Researcher: The target is nitrite reductase from Lampropedia cohaerens.

Target sequence: MHTVAPDPGTASAGWQPICPLAEIWLNTGVCALVQGRQIAIFHLPDGRLFAIDNYDPKSCANVLSRGILGDIAGEPVVASPIYKQHYQLRTGTCMEDEAITLRTYTVEVRDGVVWINV

Starting minibinder: QSWEEAMKEYFKLFDEVFEKAGNLPKSYGKNEAKPIDQVINEVYEALEGLEDMSDEERKNLFKSGYEKLKKLLEEN

Here is the predicted structure of the unmutated complex.
């Protein structure tokens, strides 16, 4: 069963094409502006993709795409480039302050293109 | 002014660039970066060393980025 390309006039559950996968190098993050939202997209060394808000509430700035990717106890994380607190990429939860949870976005690769469900 | 305030002002101006352009320019090949993208990339690259900077160095980084970005926006 094929996923049909979204009709521009009819929302397809909010899936948006972002860029070719090859443009997001392994072990890096990029920022996309999607429907007025800054979304950080990370391509992990093992090939997995994660997407979270680019906004870091601790820094009060949109900086997370430039954070440092890592792994803490088997969980993929990104460390804020400003204050170094860690956000779990799977859940958006700040490890140092569990009251903070970033919005996460489902990511898929379709025919070599990265798609995000906003 | 603290470096944290300078940082927030820089990124607030950066966010206005995103919003006014409707979409930031797509990723350029390295040979086609516009002056405004060069300012943005300089600040982002410096963040790797932020932890090793003094408060004054951090403040100067963000104030310099802010002034460069603002000047480029006013020229357009």

Modeller: All structures and binding effects here are computed, and confirming them would take experiments.

Researcher: What does E4K+K8L+L50R do to the binder?

Modeller: It ranks worse, so the starting design remains the parent sequence. Lys4 gains a hydrogen bond to target Tyr83, and Leu8 rests on target Cys60 as lysine did. However, Arg50 loses leucine's contact with target Ile82, and the binder shifts. Losing that hydrophobic contact may outweigh the new bond.

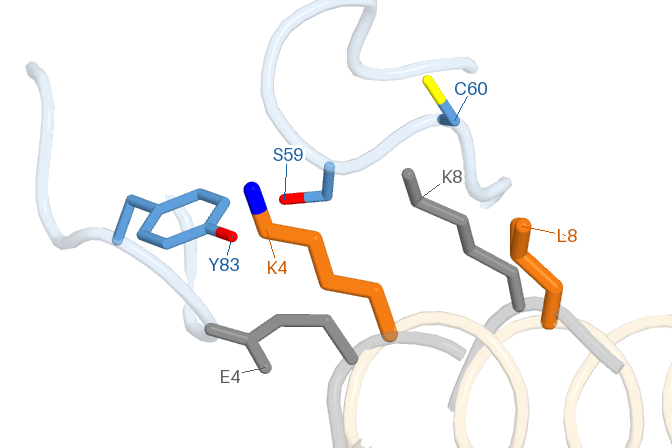
K8L and E4K near target Ser59, Cys60 and Tyr83, with old side chains gray, new ones orange and target residues blue. Throughout, dashed lines are the polar contacts of just the one model drawn; only those that persist from model to model count as bonds in the text.

Researcher: And F11I+E51R?

Modeller: That ranks far lower, with no reliable binding arrangement. In the parent, Phe11 in the first helix lies against target Ala61 and Val63, while Glu51 in the second touches target Lys84. Isoleucine may fill the space poorly, or arginine may repel the lysine.

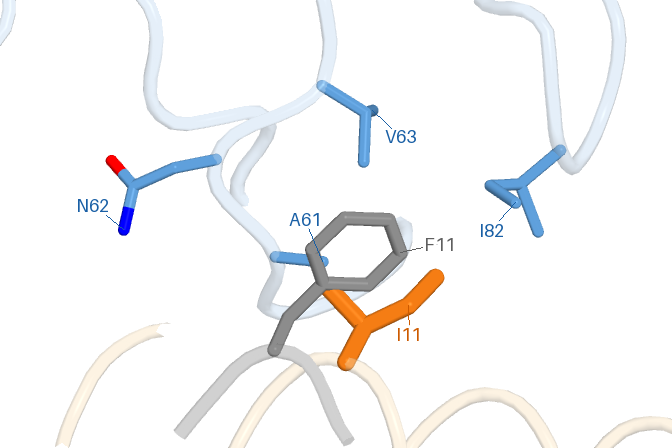
F11I beside target Ala61, Asn62, Val63 and Ile82.

Researcher: What about F11Y alone?

Modeller: The ranking is essentially unchanged, and the parent stays. Tyr11 covers target Ala61 and Val63 as phenylalanine does, suggesting that the ring does the work and the hydroxyl adds little.

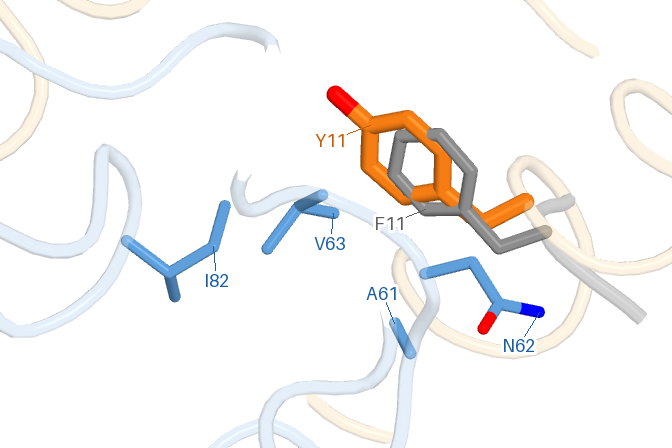
F11Y beside target Ala61, Asn62, Val63 and Ile82.

Researcher: How does P25V+K26W fare?

Modeller: It ranks better and becomes the parent sequence. Neither binder loop position had a lasting contact before. Now Val25 nestles against target Ile18, Cys19 and Val30, while Trp26 and Leu24 form backbone hydrogen bonds with target Cys31 and Leu33, respectively. Binder Lys30 also reaches target Trp25. The loop appears to pair with a target strand, perhaps helped by replacing proline with strand-friendly valine.

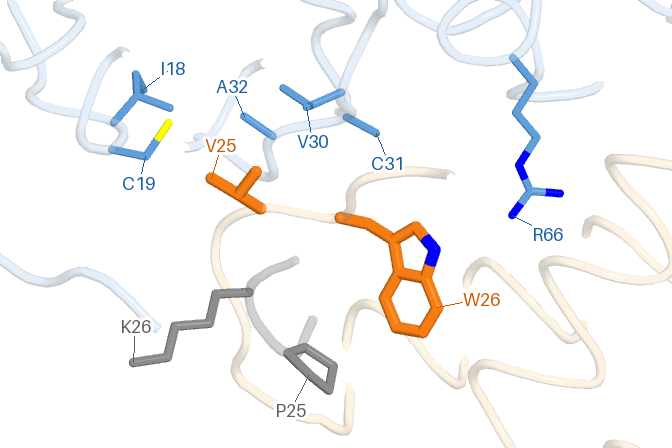
P25V and K26W near target Ile18, Cys19, Val30, Cys31 and Ala32, with the old binder overlaid on the new pose.

Researcher: Next, G22V+K30R?

Modeller: It falls far behind in the prediction, and its placement is uncertain. The parent's Lys30 hydrogen-bonds to the backbone of target Glu23 and leans on target Trp25. Gly22 has no stable contact, but may allow a loop bend that valine resists. Either edit could be responsible.

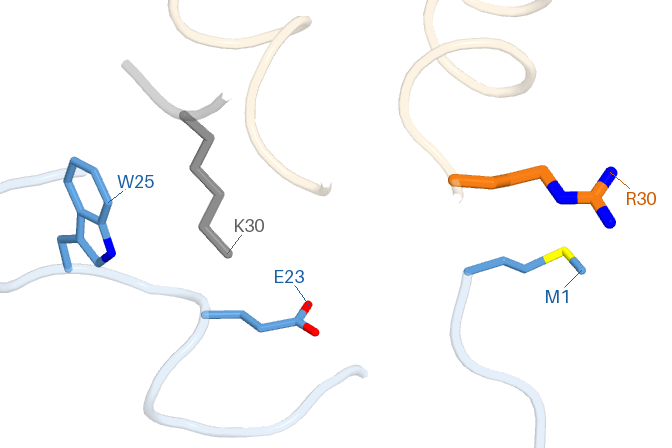
K30R near target Met1, Glu23 and Trp25, overlaid on the parent's pose.

Researcher: And K8L+G22Y?

Modeller: This ranks far worse, without a dependable docked structure. Binder Lys8 normally touches target Cys60, a contact leucine kept in the first round. That casts suspicion on losing the flexible Gly22, though neither edit appears alone.

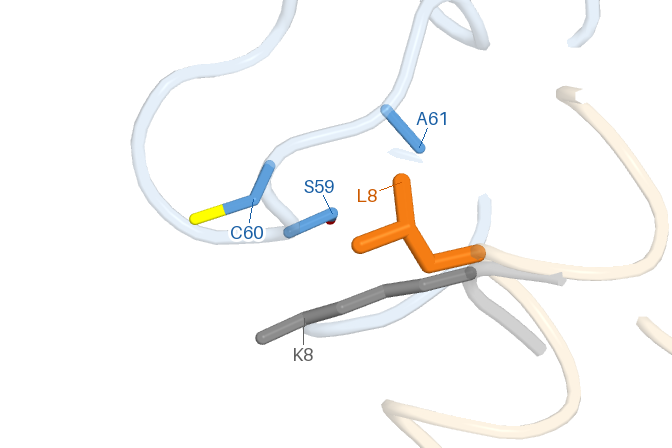
K8L near target Ser59, Cys60 and Ala61, overlaid on the parent's pose.

Researcher: What happens with F18K?

Modeller: Predicted affinity is higher, and Lys18 joins the parent sequence. Phe18, in the first helix, touched target Cys31, Ala32, Leu33 and Gln38. Lysine retains the last two and adds a hydrogen bond to Gln38, although binder Leu47 leaves target Pro81. A carbon chain with a polar tip seems to suit this mixed surface.

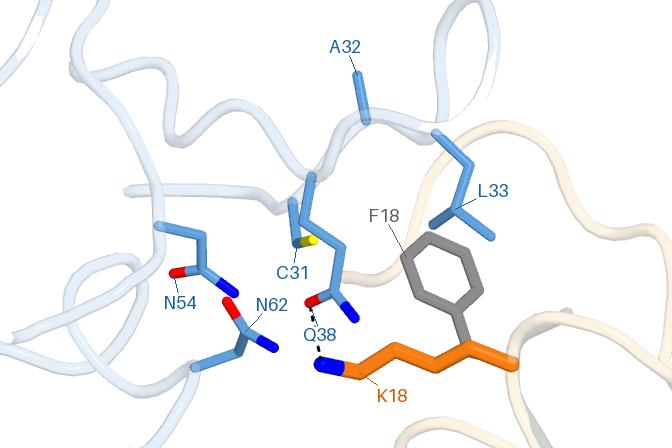
F18K among target Cys31, Ala32, Leu33, Gln38, Asn54 and Asn62.

Researcher: What about G29Q+A33G?

Modeller: The modelled interaction gets much weaker. Binder Gln29 gains contact with target Trp25, and position 33 has no persistent contact either way. The binder shifts, costing Lys18 its packing against target Gln38 and Leu47 its hold on target Ile82. Glycine at 33 might loosen the loop.

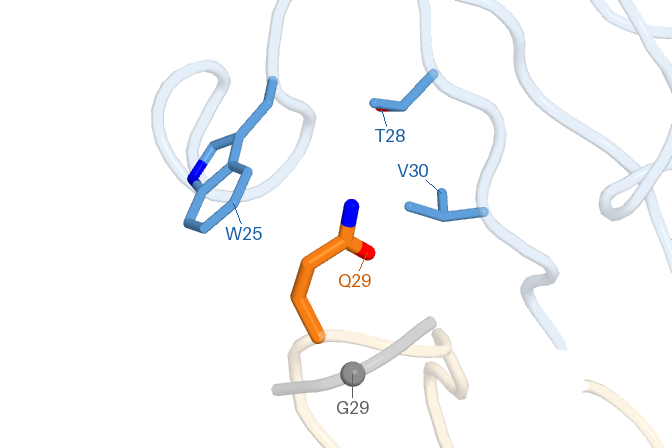
G29Q near target Trp25, Thr28 and Val30.

Researcher: And M7R?

Modeller: It ranks far lower, and the prediction cannot place the binder convincingly. Met7, in the first helix, fits against target Ser59 and Ile82. A charged group probably suits that partly hydrophobic spot poorly.

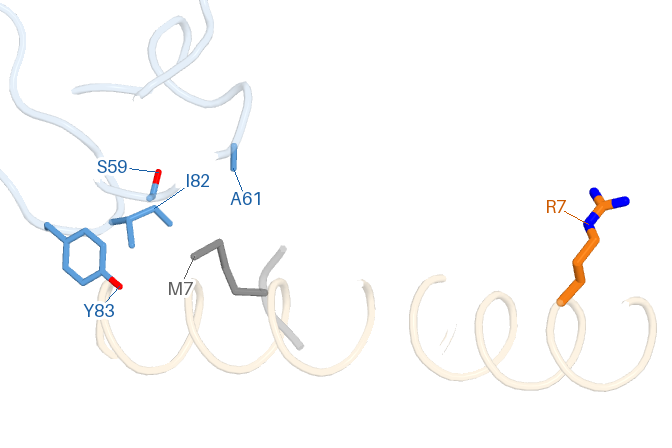
M7R near target Ser59, Ala61, Ile82 and Tyr83, overlaid on the parent's pose.

Researcher: How about M7R+S27P?

Modeller: Again it ranks far worse, with no trustworthy arrangement. The parent's Ser27 touches target Val30, but replacing Met7 causes a large drop by itself, so this says little about proline.

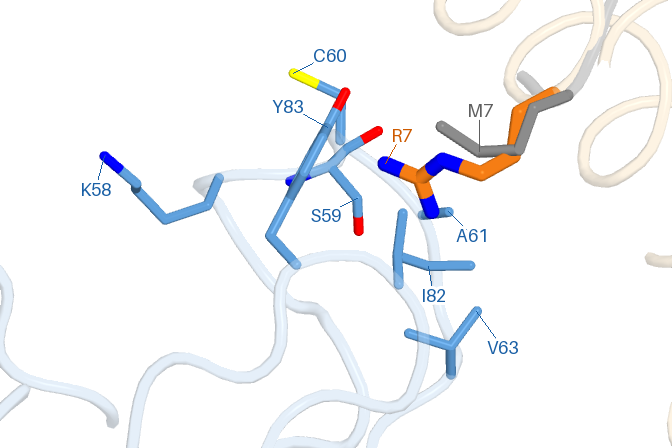
M7R near target Ser59, Ile82 and Tyr83, overlaid on the parent's pose.

Researcher: What does Y28P do?

Modeller: Predicted affinity is much lower, and the binding position is unresolved. Binder Tyr28 lies against target Arg66. Proline removes that ring and restricts the loop backbone, and either effect could matter.

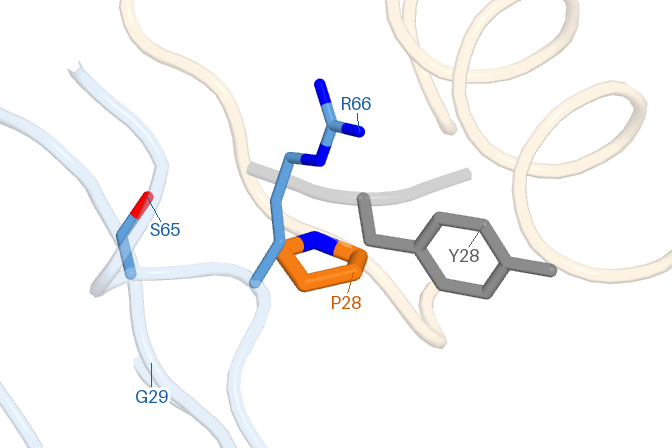
Y28P near target Gly29, Ser65 and Arg66, overlaid on the parent's pose.

Researcher: And M7R+G29Q+E32G?

Modeller: It comes out far behind in the prediction. Arg7 keeps methionine's contacts and hydrogen-bonds to target Tyr83 and the Ser59 backbone. Gln29 reaches target Trp25, position 32 stays out of contact, and binder Asp15 loses packing against target Asn62. The new bonds may not repay the cost of burying a charge, but the contacts alone don't explain the drop.

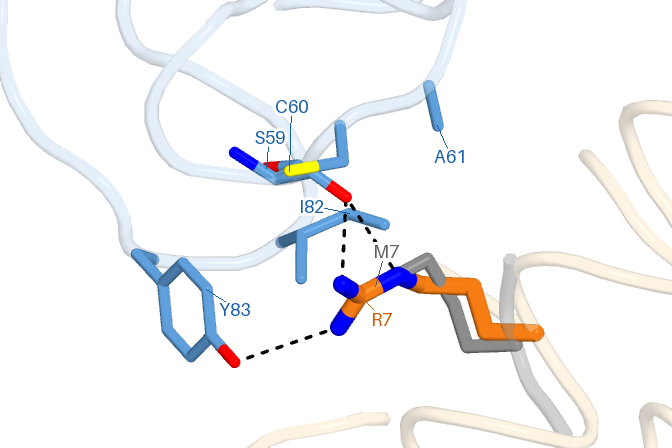
M7R beside target Ser59, Cys60, Ala61, Ile82 and Tyr83.

Researcher: What about S27P+G29Q+N41D?

Modeller: This ranks higher, and all three edits enter the parent sequence. Pro27 keeps serine's contact with target Val30, and Gln29 only grazes target Glu23. In the second helix, Asp41 forms a salt bridge with target Arg66, where asparagine had no lasting contact.

Binder Phe11, Tyr44 and Leu47 gain contacts with target Ile82, Pro81 and Lys84, respectively, while Tyr28 leaves target Arg66 and Asp15 loses packing against target Asn62. The charge pair is a plausible contributor, but its share isn't isolated.

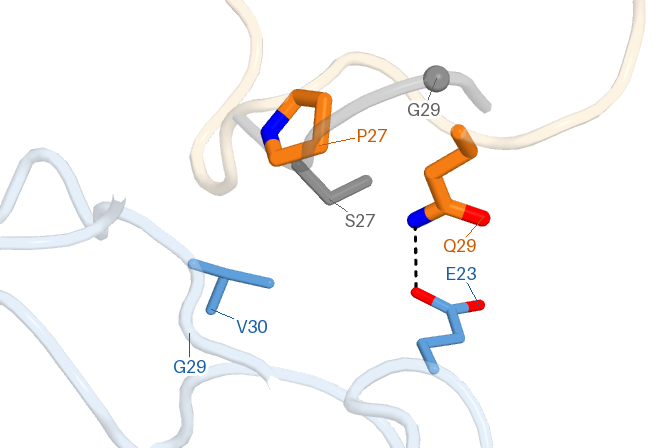
S27P and G29Q near target Glu23, Gly29 and Val30.

Researcher: How does E4D+D41L+L50G compare?

Modeller: It ranks far worse, with no credible placement. Binder Glu4 only brushes target Tyr83, so the likelier causes are removing the salt bridge to target Arg66 and the leucine that covers target Ile82.

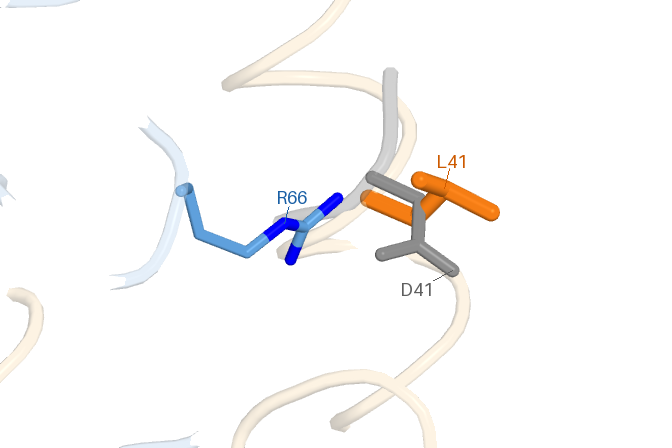
D41L beside target Arg66, overlaid on the parent's pose.

Researcher: And E42K?

Modeller: The modelled interaction is much weaker. Neither side chain at this second-helix position holds a target contact. Despite some gains elsewhere, binder Asp41 loses its salt bridge to target Arg66, Tyr44 leaves target Pro81, and Lys18 leaves target Leu33. The added positive charge may disturb the neighbouring charge pair.

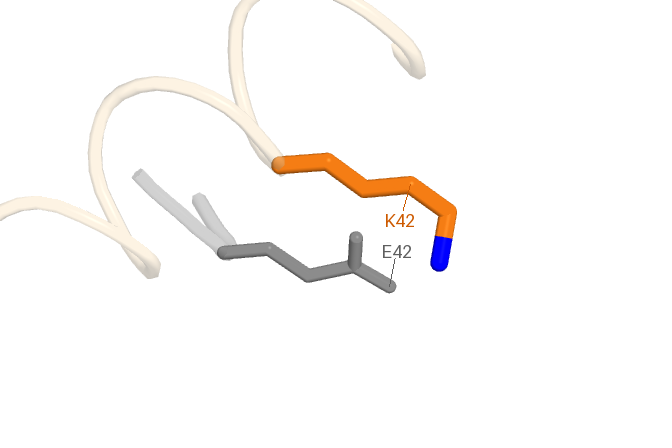
E42K, with no target residue close enough to draw.

Researcher: What about L50Y?

Modeller: Predicted affinity drops sharply. Leu50 sits against target Ile82, whereas tyrosine merely skims it and Tyr83. Binder Trp3 also loses target Ile82, Lys18 loses target Leu33, and Leu47 loses its hydrogen bond with target Lys84. The ring may be too bulky here.

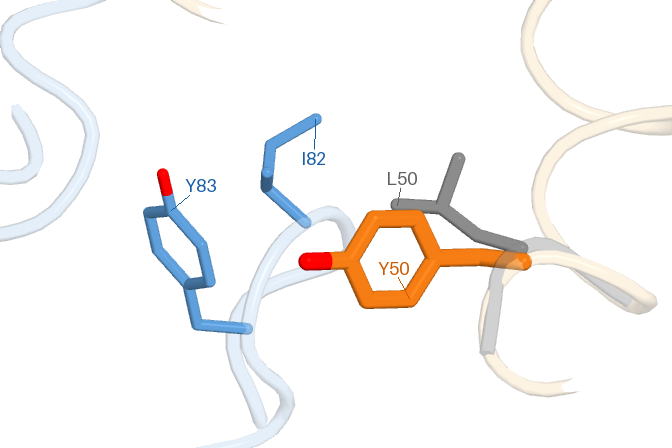
L50Y beside target Ile82 and Tyr83.

Researcher: And I40L?

Modeller: It ranks lower. Both side chains scarcely reach target Arg66, yet binder Phe11 loses target Ile82 and Lys18 loses target Leu33. The altered branching may change how the binder's helices sit together.

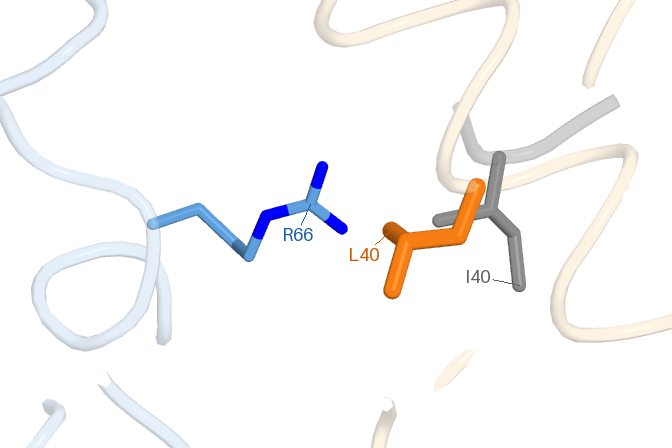
I40L near target Arg66.

Researcher: What does F11Q+P27F give?

Modeller: It ranks far worse, and its docking is unreliable. Glutamine removes the ring covering target Ala61, Val63 and Ile82, while phenylalanine replaces the compact proline against target Val30. Either could disrupt the fit.

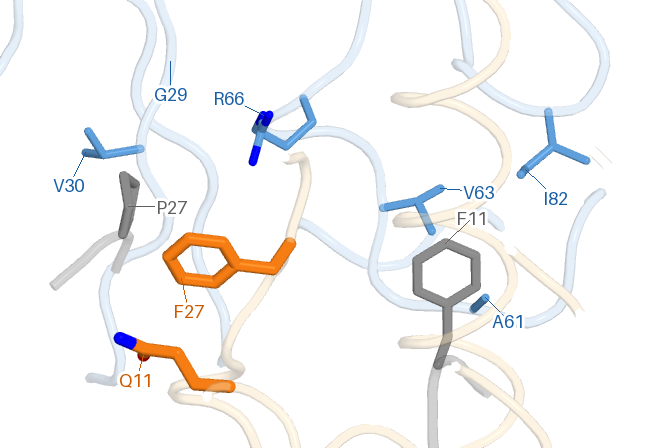
P27F and F11Q near target Val30, Ala61, Val63 and Ile82, overlaid on the parent's pose.

Researcher: Which design leads overall?

Modeller: The one carrying F18K+P25V+K26W+S27P+G29Q+N41D ranks far better than the start, with a confidently predicted interface.

Final sequence: QSWEEAMKEYFKLFDEVKEKAGNLVWPYQKNEAKPIDQVIDEVYEALEGLEDMSDEERKNLFKSGYEKLKKLLEEN

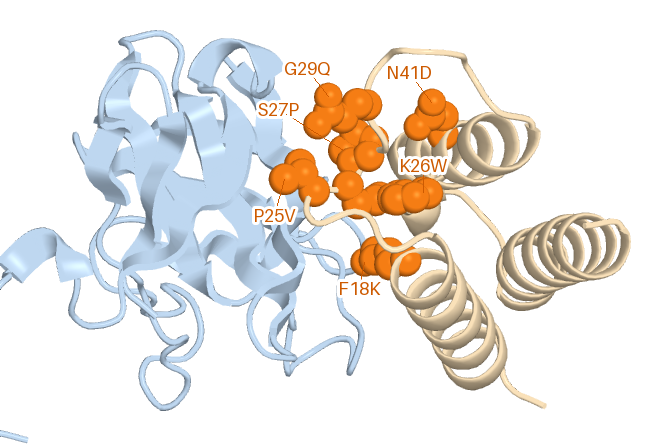
The final complex, with the target pale blue, the binder pale orange and side chains that differ from the start as orange spheres.

Researcher: What does this target want from a binder?

Modeller: The predictions favor hydrophobic cover around target Ile82, supplied by binder Trp3, Met7, Phe11, Leu47 and Leu50. Position 11 appears to want an aromatic ring over target Ala61 and Val63, and tyrosine serves about as well.

They also favor a binder loop whose backbone at 24 and 26 pairs with target Leu33 and Cys31, with Val25 and Pro27 against target Val30. Polar partners complete the interface: binder Asp15 and Lys18 for target Gln38, and Asp41, alongside Tyr44, for target Arg66.

On their own, arginine at binder position 7, proline at 28, leucine at 40, lysine at 42 and tyrosine at 50 are all disfavored. Replacing Gly22 also looks risky, although that evidence comes only from combined edits.